# Fitting a nanobody to the helix and strand of a cellobiose-specific IIB protein

This site asks a binder to handle opposite charges and nonpolar surface side by side. A helix presents acidic groups around a tyrosine, a neighboring strand offers an arginine, a glutamate and backbone hydrogen-bonding groups, and small residues and a phenylalanine lie nearby. The target is the cellobiose-specific IIB component of a phosphotransferase system from Entomoplasmatales, and the binder is a nanobody. All structures and outcomes here are computed, with no binding measurements behind them.

Target sequence: MKKILLCCSAGFSTSVLVEKMYNWFDDNDIDVRLEAVPLAQVKSIVTEWDMVLIAPQMAYAINEIKALTDKPVAAIPAAIYQNGSGKEVAELAMSLYK

Starting nanobody: QVQLQESGGGLVQPGGSLRLSCAASGRRFSKFGMGWFRQAPGKGREFVASISWDDSSTDYTDSVKGRFTISRDNAKNTMYLQMNNLKPEDTATYYCARGLFSRPTPDEEEYGHWGQGTQVTVSS

A model of the two together, with the target as the first chain:
């Protein structure tokens, strides 16, 4: 099971992205666990996760987050985040895993 | 589409017990936290209990601790609320809710799907 942490502002739009990512992962038979948390919560849980994807609005925090884990950390490109593209964000996650 | 349906409400005497069930339809029940809220007549909706996706973590409002137990059965896509030692102040419409995320939370804004509610009335 792949565990993917999303660092973003909590809210309805983030939950829509998470649902669309789950749809893509389900369609591709990939077992994942997704969680979206604000930056303030990342420090306390990041060690339990296999990667961190950062919403574009939080990209300023990328180096702070990289200091908290040896796992992949990447900012989601604004274009695919803005479109709410669950497929493209899920594919980004898979490109980082391995 | 996620749909949630509560059952198990009713009329009970003080000190009695009820078990509420929340049946979920749709995909990925086991990926999300779940919660129970309640609303008494003339009051706002208040948090009762929540449970993580894997039942490893729970949270309760203080007035129900030791009396209510939240649980889930992911194989049956069902959440439960066992209510013991019921009191008149527990009288309310009880709502189940599916979280936006996997963690338990008392925060109503972190729930994206709600049932229609089931009435619990505690009176002598």
């Amino acid at each position: 099971m792949k565990k993917i942490l999303l660092c973003c502002s909590a809210g309805f739009s983030t939950s829509v992205l998470v649902e669309k990512m789950y749809n893509w992962f389900d369609d591709n038979d990939i077992d994942v666990r997704l969680e979206a948390v604000p930056l303030a919560q990342v420090k306390s849980i990041v060690t339990e996760w296999d990667m961190v994807l950062i919403a574009p609005q939080m990209a300023y925090a990328i180096n702070e987050i990289k200091a908290l884990t040896d796992k992949p950390v990447a900012a989601i490109p604004a274009a695919i985040y803005q479109n709410g593209s669950g497929k493209e964000v899920a594919e980004l996650a898979m490109s980082l895993y391995k | 589409q996620v749909q949630l349906q509560e059952s198990g409400g009713g009329l009970v005497q003080p000190g009695g017990s009820l078990r509420l069930s929340c049946a979920a339809s749709g995909r990925r029940f086991s990926k999300f936290g779940m919660g129970w809220f309640r609303q008494a007549p003339g009051k706002g909706r208040e948090f009762v209990a929540s449970i993580s996706w894997d039942d490893s973590s729970t949270d309760y409002t203080d007035s129900v601790k030791g009396r209510f137990t939240i649980s889930r059965d992911n194989a049956k896509n069902t959440m439960y609320l066992q209510m013991n030692n019921l009191k008149p102040e527990d009288t309310a419409t009880y709502y189940c809710a599916r979280g936006l995320f996997s963690r338990p939370t008392p925060d109503e804004e972190e729930y994206g799907h709600w049932g229609q509610g089931t009435q619990v009335t505690v009176s002598s």

Numbering runs sequentially along each chain and follows no antibody scheme. Every mutation is in the binder and is made on the incumbent, the best design so far.

At the start, CDR1 lies against the target's Tyr22 and surrounding polar residues, CDR2 rests on target Arg33, and CDR3 reaches both the helix and the strand.

## Phe32Tyr

Were the binder to take on Phe32Tyr, the predicted result would be an improvement in binding. In CDR1, Phe32 lies against target Tyr22, whereas the new tyrosine forms a hydrogen bond with target Glu19. Binder Phe101 also gains contact with target Ala10 and Thr14. Adding a hydroxyl while keeping the ring plausibly suits this border between aromatic and acidic surface. The variant becomes the incumbent.

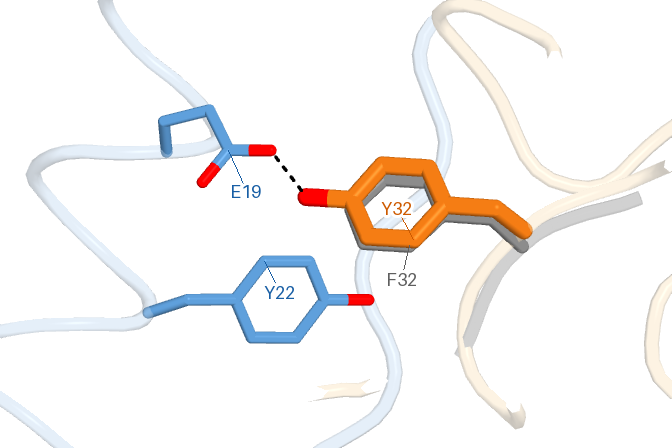
Phe32Tyr near target Glu19 and Tyr22, with the old side chain in gray, the new one in orange and target residues in blue. In every panel, a dashed line is a polar contact in that particular model; the description keeps to bonds found in a majority of the models.

## Arg27His, Trp53Gln and Arg103Lys

For the variant combining Arg27His, Trp53Gln and Arg103Lys, the interface is predicted to bind far worse. In the incumbent, Arg27 grazes target Asn23 and Asp26, Trp53 covers target Arg33, and Arg103 pairs with target Glu35 and hydrogen-bonds to the Ala36 backbone. The variant has no reliable docked structure, and the loss cannot be assigned to any one mutation. All three are dropped.

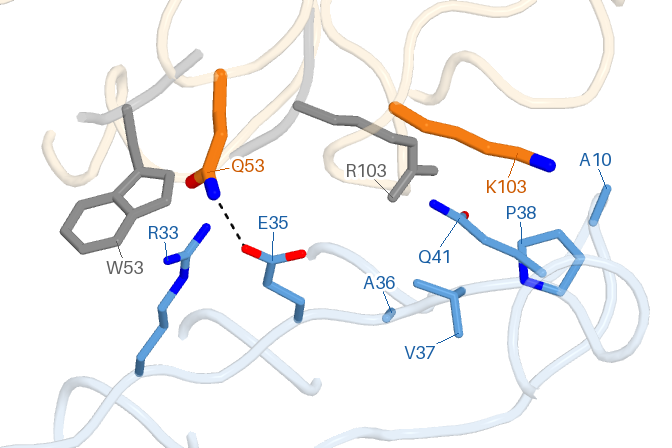
Arg103Lys and Trp53Gln, with target residues including Arg33, Glu35 and Ala36.

## Arg28Thr

In comparison to the incumbent, the binder carrying Arg28Thr shows a predicted loss of affinity. Arg28 in CDR1 forms salt bridges with target Glu19 and Asp26, lies against Tyr22 and hydrogen-bonds to Asn23. Threonine only brushes Tyr22 and Asn23, probably because it is too short to span this helix face. Binder Arg27 picks up target Asn23 and Asp27, but Tyr32 trades its Glu19 bond for contact with Tyr22. Arg28 stays.

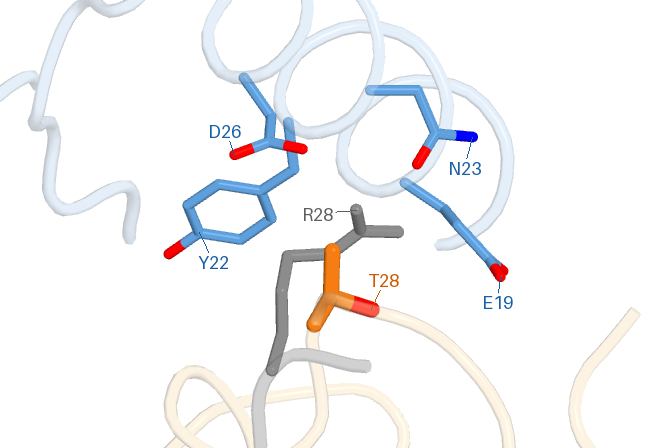
Arg28Thr beside target Glu19, Tyr22, Asn23 and Asp26.

## Lys31His

Lys31His is flagged as probably far looser than the incumbent in the prediction. This CDR1 lysine does three jobs: it lies along target Tyr22, forms a salt bridge with Asp31 and donates a hydrogen bond to the Val32 backbone. With histidine, no convincing complex emerges. A shorter, mostly neutral ring is unlikely to replace a flexible chain with a charged tip, and the lysine is kept.

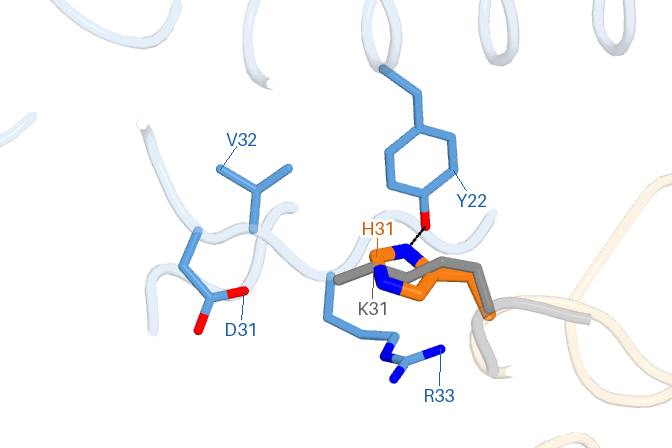
Lys31His among target Tyr22, Asp31, Val32 and Arg33.

## Trp53His

Introducing Trp53His is expected to lower binding to the target. Both rings sit against target Arg33 from CDR2, and binder Tyr32 even gains contact with target Tyr22. The difference may lie in the quality of the contact, since tryptophan offers arginine a broader, more electron-rich face. The incumbent stands.

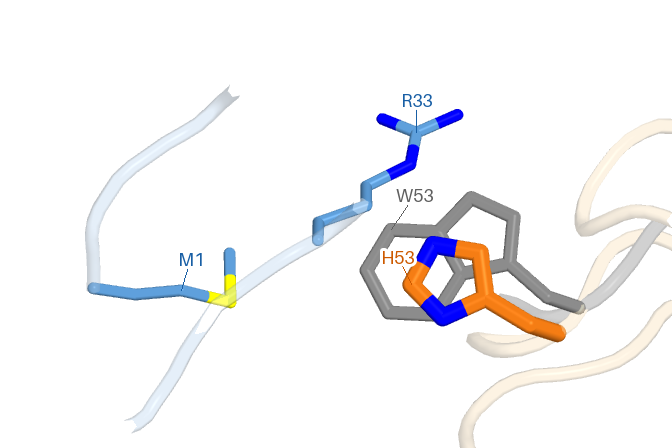
Trp53His with target Arg33 and Met1.

## Phe101Ser

With Phe101Ser in the binder, the computed result is a loss of binding. The CDR3 phenylalanine covers target Ala10, Thr14, Ser15 and Ala36, while serine merely skims Glu35. Binder Ser102 loses its backbone bond to Glu35, and Arg103 loses both Glu35 and Ala36 and ends up near the like-charged target Arg33. The ring thus appears to fill the space over small residues and to position the loop. Phe101 is retained.

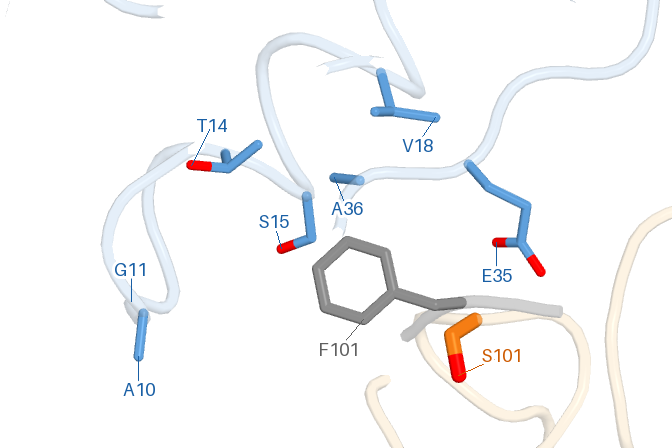
Phe101Ser with target residues including Ala10, Thr14, Ser15, Glu35 and Ala36.

## Arg28His, Tyr32Arg and Arg103Leu

For the Arg28His, Tyr32Arg and Arg103Leu variant, the modelled interface binds far worse. The mutations replace Arg28's network on the target helix, Tyr32's bond to target Glu19 and Arg103's hold on target Glu35 and Ala36. The binder's placement becomes uncertain, and the individual effects cannot be separated. None is carried forward.

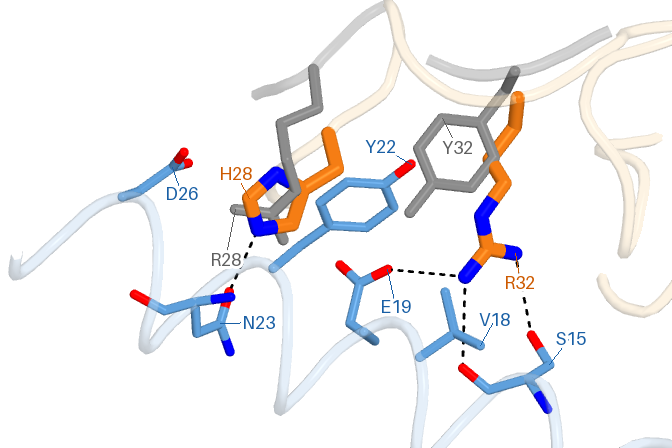
Arg28His and Tyr32Arg, with target residues including Glu19, Tyr22, Asn23 and Asp26.

## Arg28Gln

Compared with the incumbent, the binder carrying Arg28Gln shows a predicted gain in affinity. Glutamine gives up both of arginine's salt bridges, yet still lies against target Tyr22 and hydrogen-bonds to Asn23 and Asp26. Binder Arg27 gains a bond to the target's Asp26 backbone, and Tyr32 shifts from Glu19 to Tyr22. Meanwhile, target Glu35 loses its salt bridge with Arg103 and its bond to the Ser102 backbone.

Taken with the threonine result, this suggests that position 28 needs reach and hydrogen bonding more than charge. The variant becomes the incumbent.

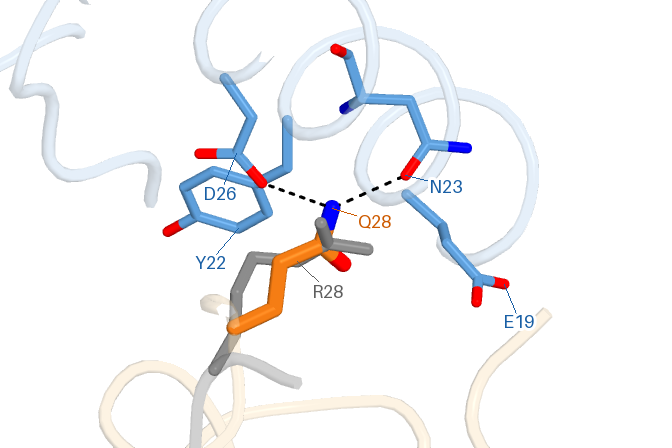
Arg28Gln beside target Glu19, Tyr22, Asn23 and Asp26.

## Trp53Asp, Leu100Asn and Phe101Leu

The combination of Trp53Asp, Leu100Asn and Phe101Leu is predicted to be much looser than the incumbent. Beforehand, Trp53 covers target Arg33, Leu100 touches target Phe12 and Ser15, and Phe101 spans the patch around Ala10. Afterward, no dependable binding mode is found. Shrinking two rings and making a leucine polar plausibly removes too much packing surface, though each mutation's share is unknown. The set is discarded.

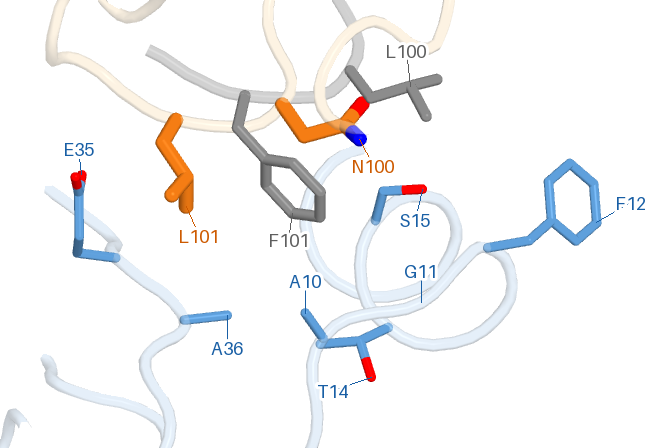
Phe101Leu and Leu100Asn, with target residues including Ala10, Phe12, Thr14 and Ser15.

## Gln28His, Lys31Trp and Arg98Tyr

Introducing Gln28His, Lys31Trp and Arg98Tyr is expected to lower binding sharply. Rings replace three flexible polar side chains: Gln28 on target Asn23 and Asp26, Lys31 on target Asp31, and CDR3's Arg98 on target Glu19. The complex cannot be modelled with confidence. Losing two cations opposite an acidic surface may contribute, but no mutation is isolated. The incumbent is unchanged.

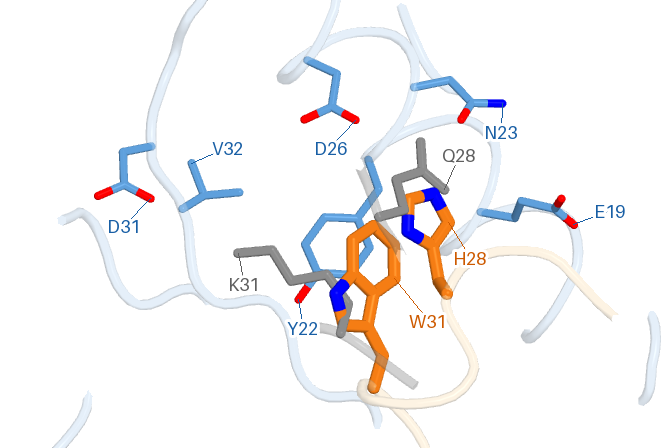
Lys31Trp and Gln28His, with target residues including Tyr22, Asn23, Asp26 and Asp31.

## Lys31Met

Were the binder to take on Lys31Met, the predicted result would be a large loss of binding. Methionine could in principle lie along target Tyr22 as lysine does, but it can neither pair with Asp31 nor donate to the Val32 backbone. No trustworthy complex results. Together with the histidine variant, this points to the charged tip as essential, and Lys31 stays.

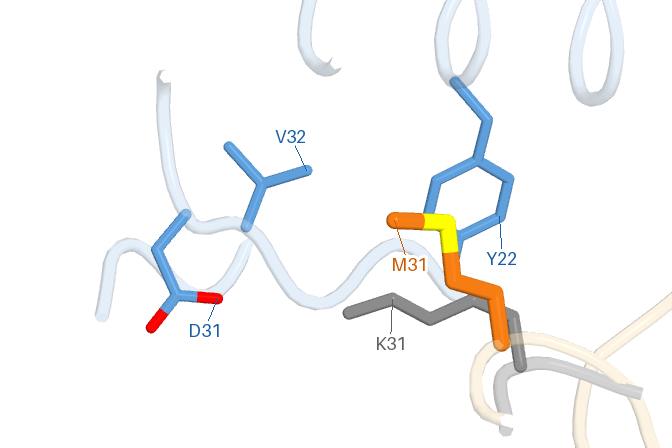
Lys31Met near target Tyr22, Asp31 and Val32.

## Ser102Thr

For the Ser102Thr variant, the computed interface binds far worse. Threonine keeps this CDR3 position's hydrogen bond to target Glu35 and adds packing against it, and binder Arg103 regains its Glu35 salt bridge. Arg27 loses the target's Asp26 backbone, and Phe101 loses target Thr14. These contacts do not explain so large a drop, although the branched side chain might disturb the loop. Serine is kept.

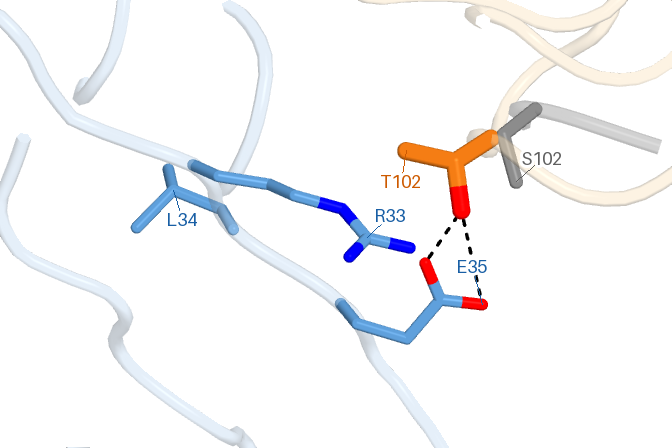
Ser102Thr beside target Arg33, Leu34 and Glu35.

## Ser52Asn, Ser57Glu and Thr105Ser

In comparison to the incumbent, the binder carrying Ser52Asn, Ser57Glu and Thr105Ser shows a predicted gain in affinity. Positions 52 and 57 in CDR2 and 105 in CDR3 make no persistent target contact before or after, so the contacts leave the gain unexplained. An effect on loop shape or overall charge is possible. All three enter the incumbent, with none credited individually.

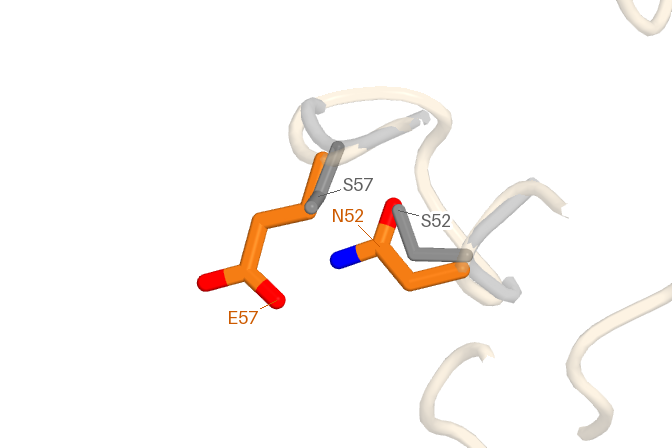
Ser52Asn and Ser57Glu, with no target residue close enough to be drawn.

## Tyr32Asp

Tyr32Asp is flagged as probably far looser than the incumbent in the prediction. Tyr32 rests on target Tyr22, and with aspartate the binder finds no well-defined position. The mutation removes a ring and puts negative charge near target Glu19, and either change could account for the loss. Tyrosine stays.

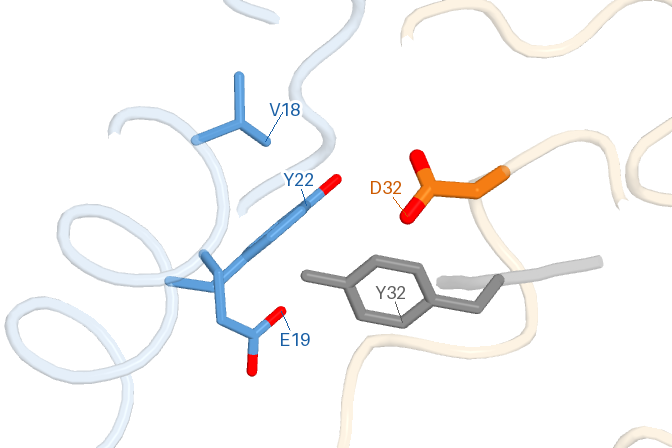
Tyr32Asp near target Val18, Glu19 and Tyr22.

## Ser102Lys

Introducing Ser102Lys is expected to weaken binding greatly. Serine hydrogen-bonds to target Glu35, and although lysine could in principle pair with that acid, no credible complex forms. Since threonine also fares badly, the likeliest reading is that this position has little room for anything larger than serine. The mutation is dropped.

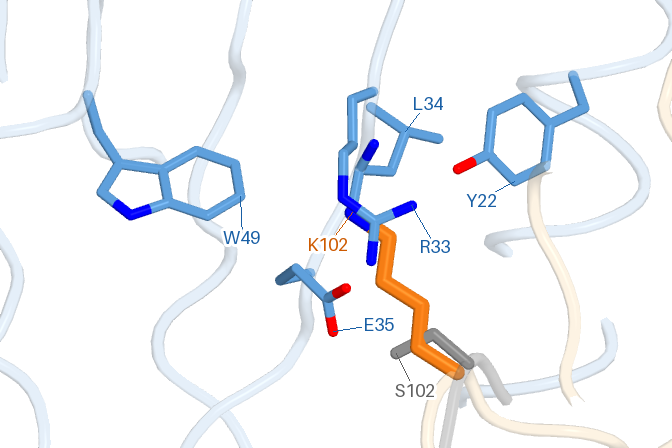
Ser102Lys laid onto the earlier design's pose, with target residues including Arg33, Leu34 and Glu35.

## Pro104Val

With Pro104Val in the binder, the predicted result is essentially no change in binding. Neither residue at this CDR3 position makes lasting contact with the target. Binder Phe101 gains target Ala36 and Arg103 pairs with target Glu35, without a net benefit. The incumbent keeps its proline.

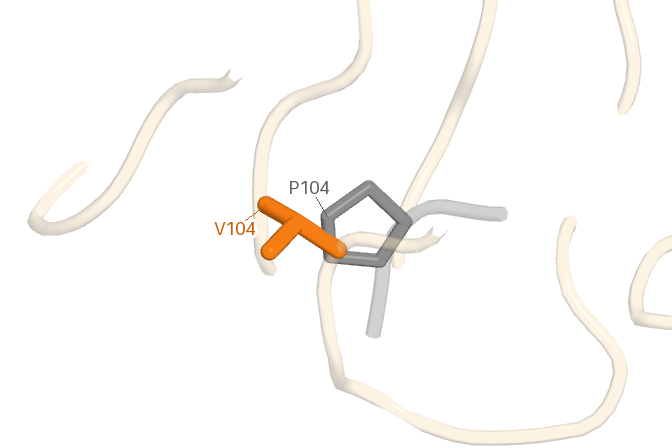
Pro104Val, with no target residue close enough to be drawn.

## The final design

The best design carries Phe32Tyr, Arg28Gln, Ser52Asn, Ser57Glu and Thr105Ser. It is predicted to bind far better than the starting nanobody, with a confidently modelled interface.

Final sequence: QVQLQESGGGLVQPGGSLRLSCAASGRQFSKYGMGWFRQAPGKGREFVASINWDDSETDYTDSVKGRFTISRDNAKNTMYLQMNNLKPEDTATYYCARGLFSRPSPDEEEYGHWGQGTQVTVSS

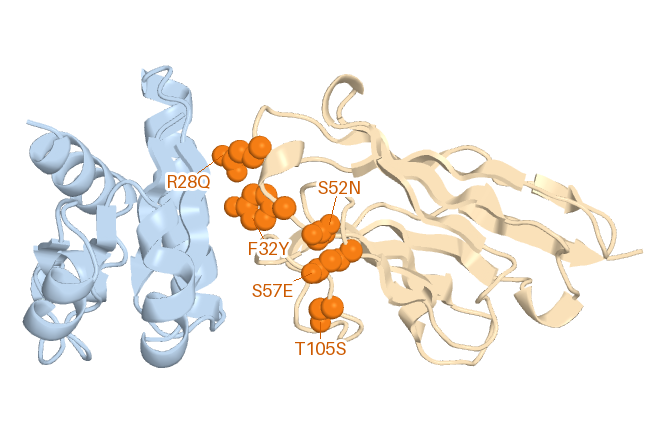
The final complex, with the target in pale blue, the binder in pale orange and the side chains that differ from the start as orange spheres.

## What this target wants from a binder

The predictions favor a CDR1 that gathers around target Tyr22. Binder position 31 needs lysine's reach and charge for target Asp31 and the Val32 backbone. Position 28 does best with glutamine, bonding to target Asn23 and Asp26. Position 32 favors tyrosine, although its early bond to target Glu19 does not persist.

Elsewhere, the predictions favor large rings, with Trp53 over target Arg33 and Phe101 over target Ala10, Thr14 and Ser15, and a small hydroxyl side chain, Ser102, at target Glu35. Other final contacts are not tested singly: binder Arg27 meets target Asp26 and Asp29, Arg98 and His113 engage target Glu19, and Leu100 lies against target Phe12 and Ser15.

The changes to avoid are neutralizing position 31, shortening 28 to threonine, placing an acid at 32, shrinking the rings at 53 or 101, and enlarging 102. Despite the acidic surface, an extra salt bridge does not by itself signal better predicted binding.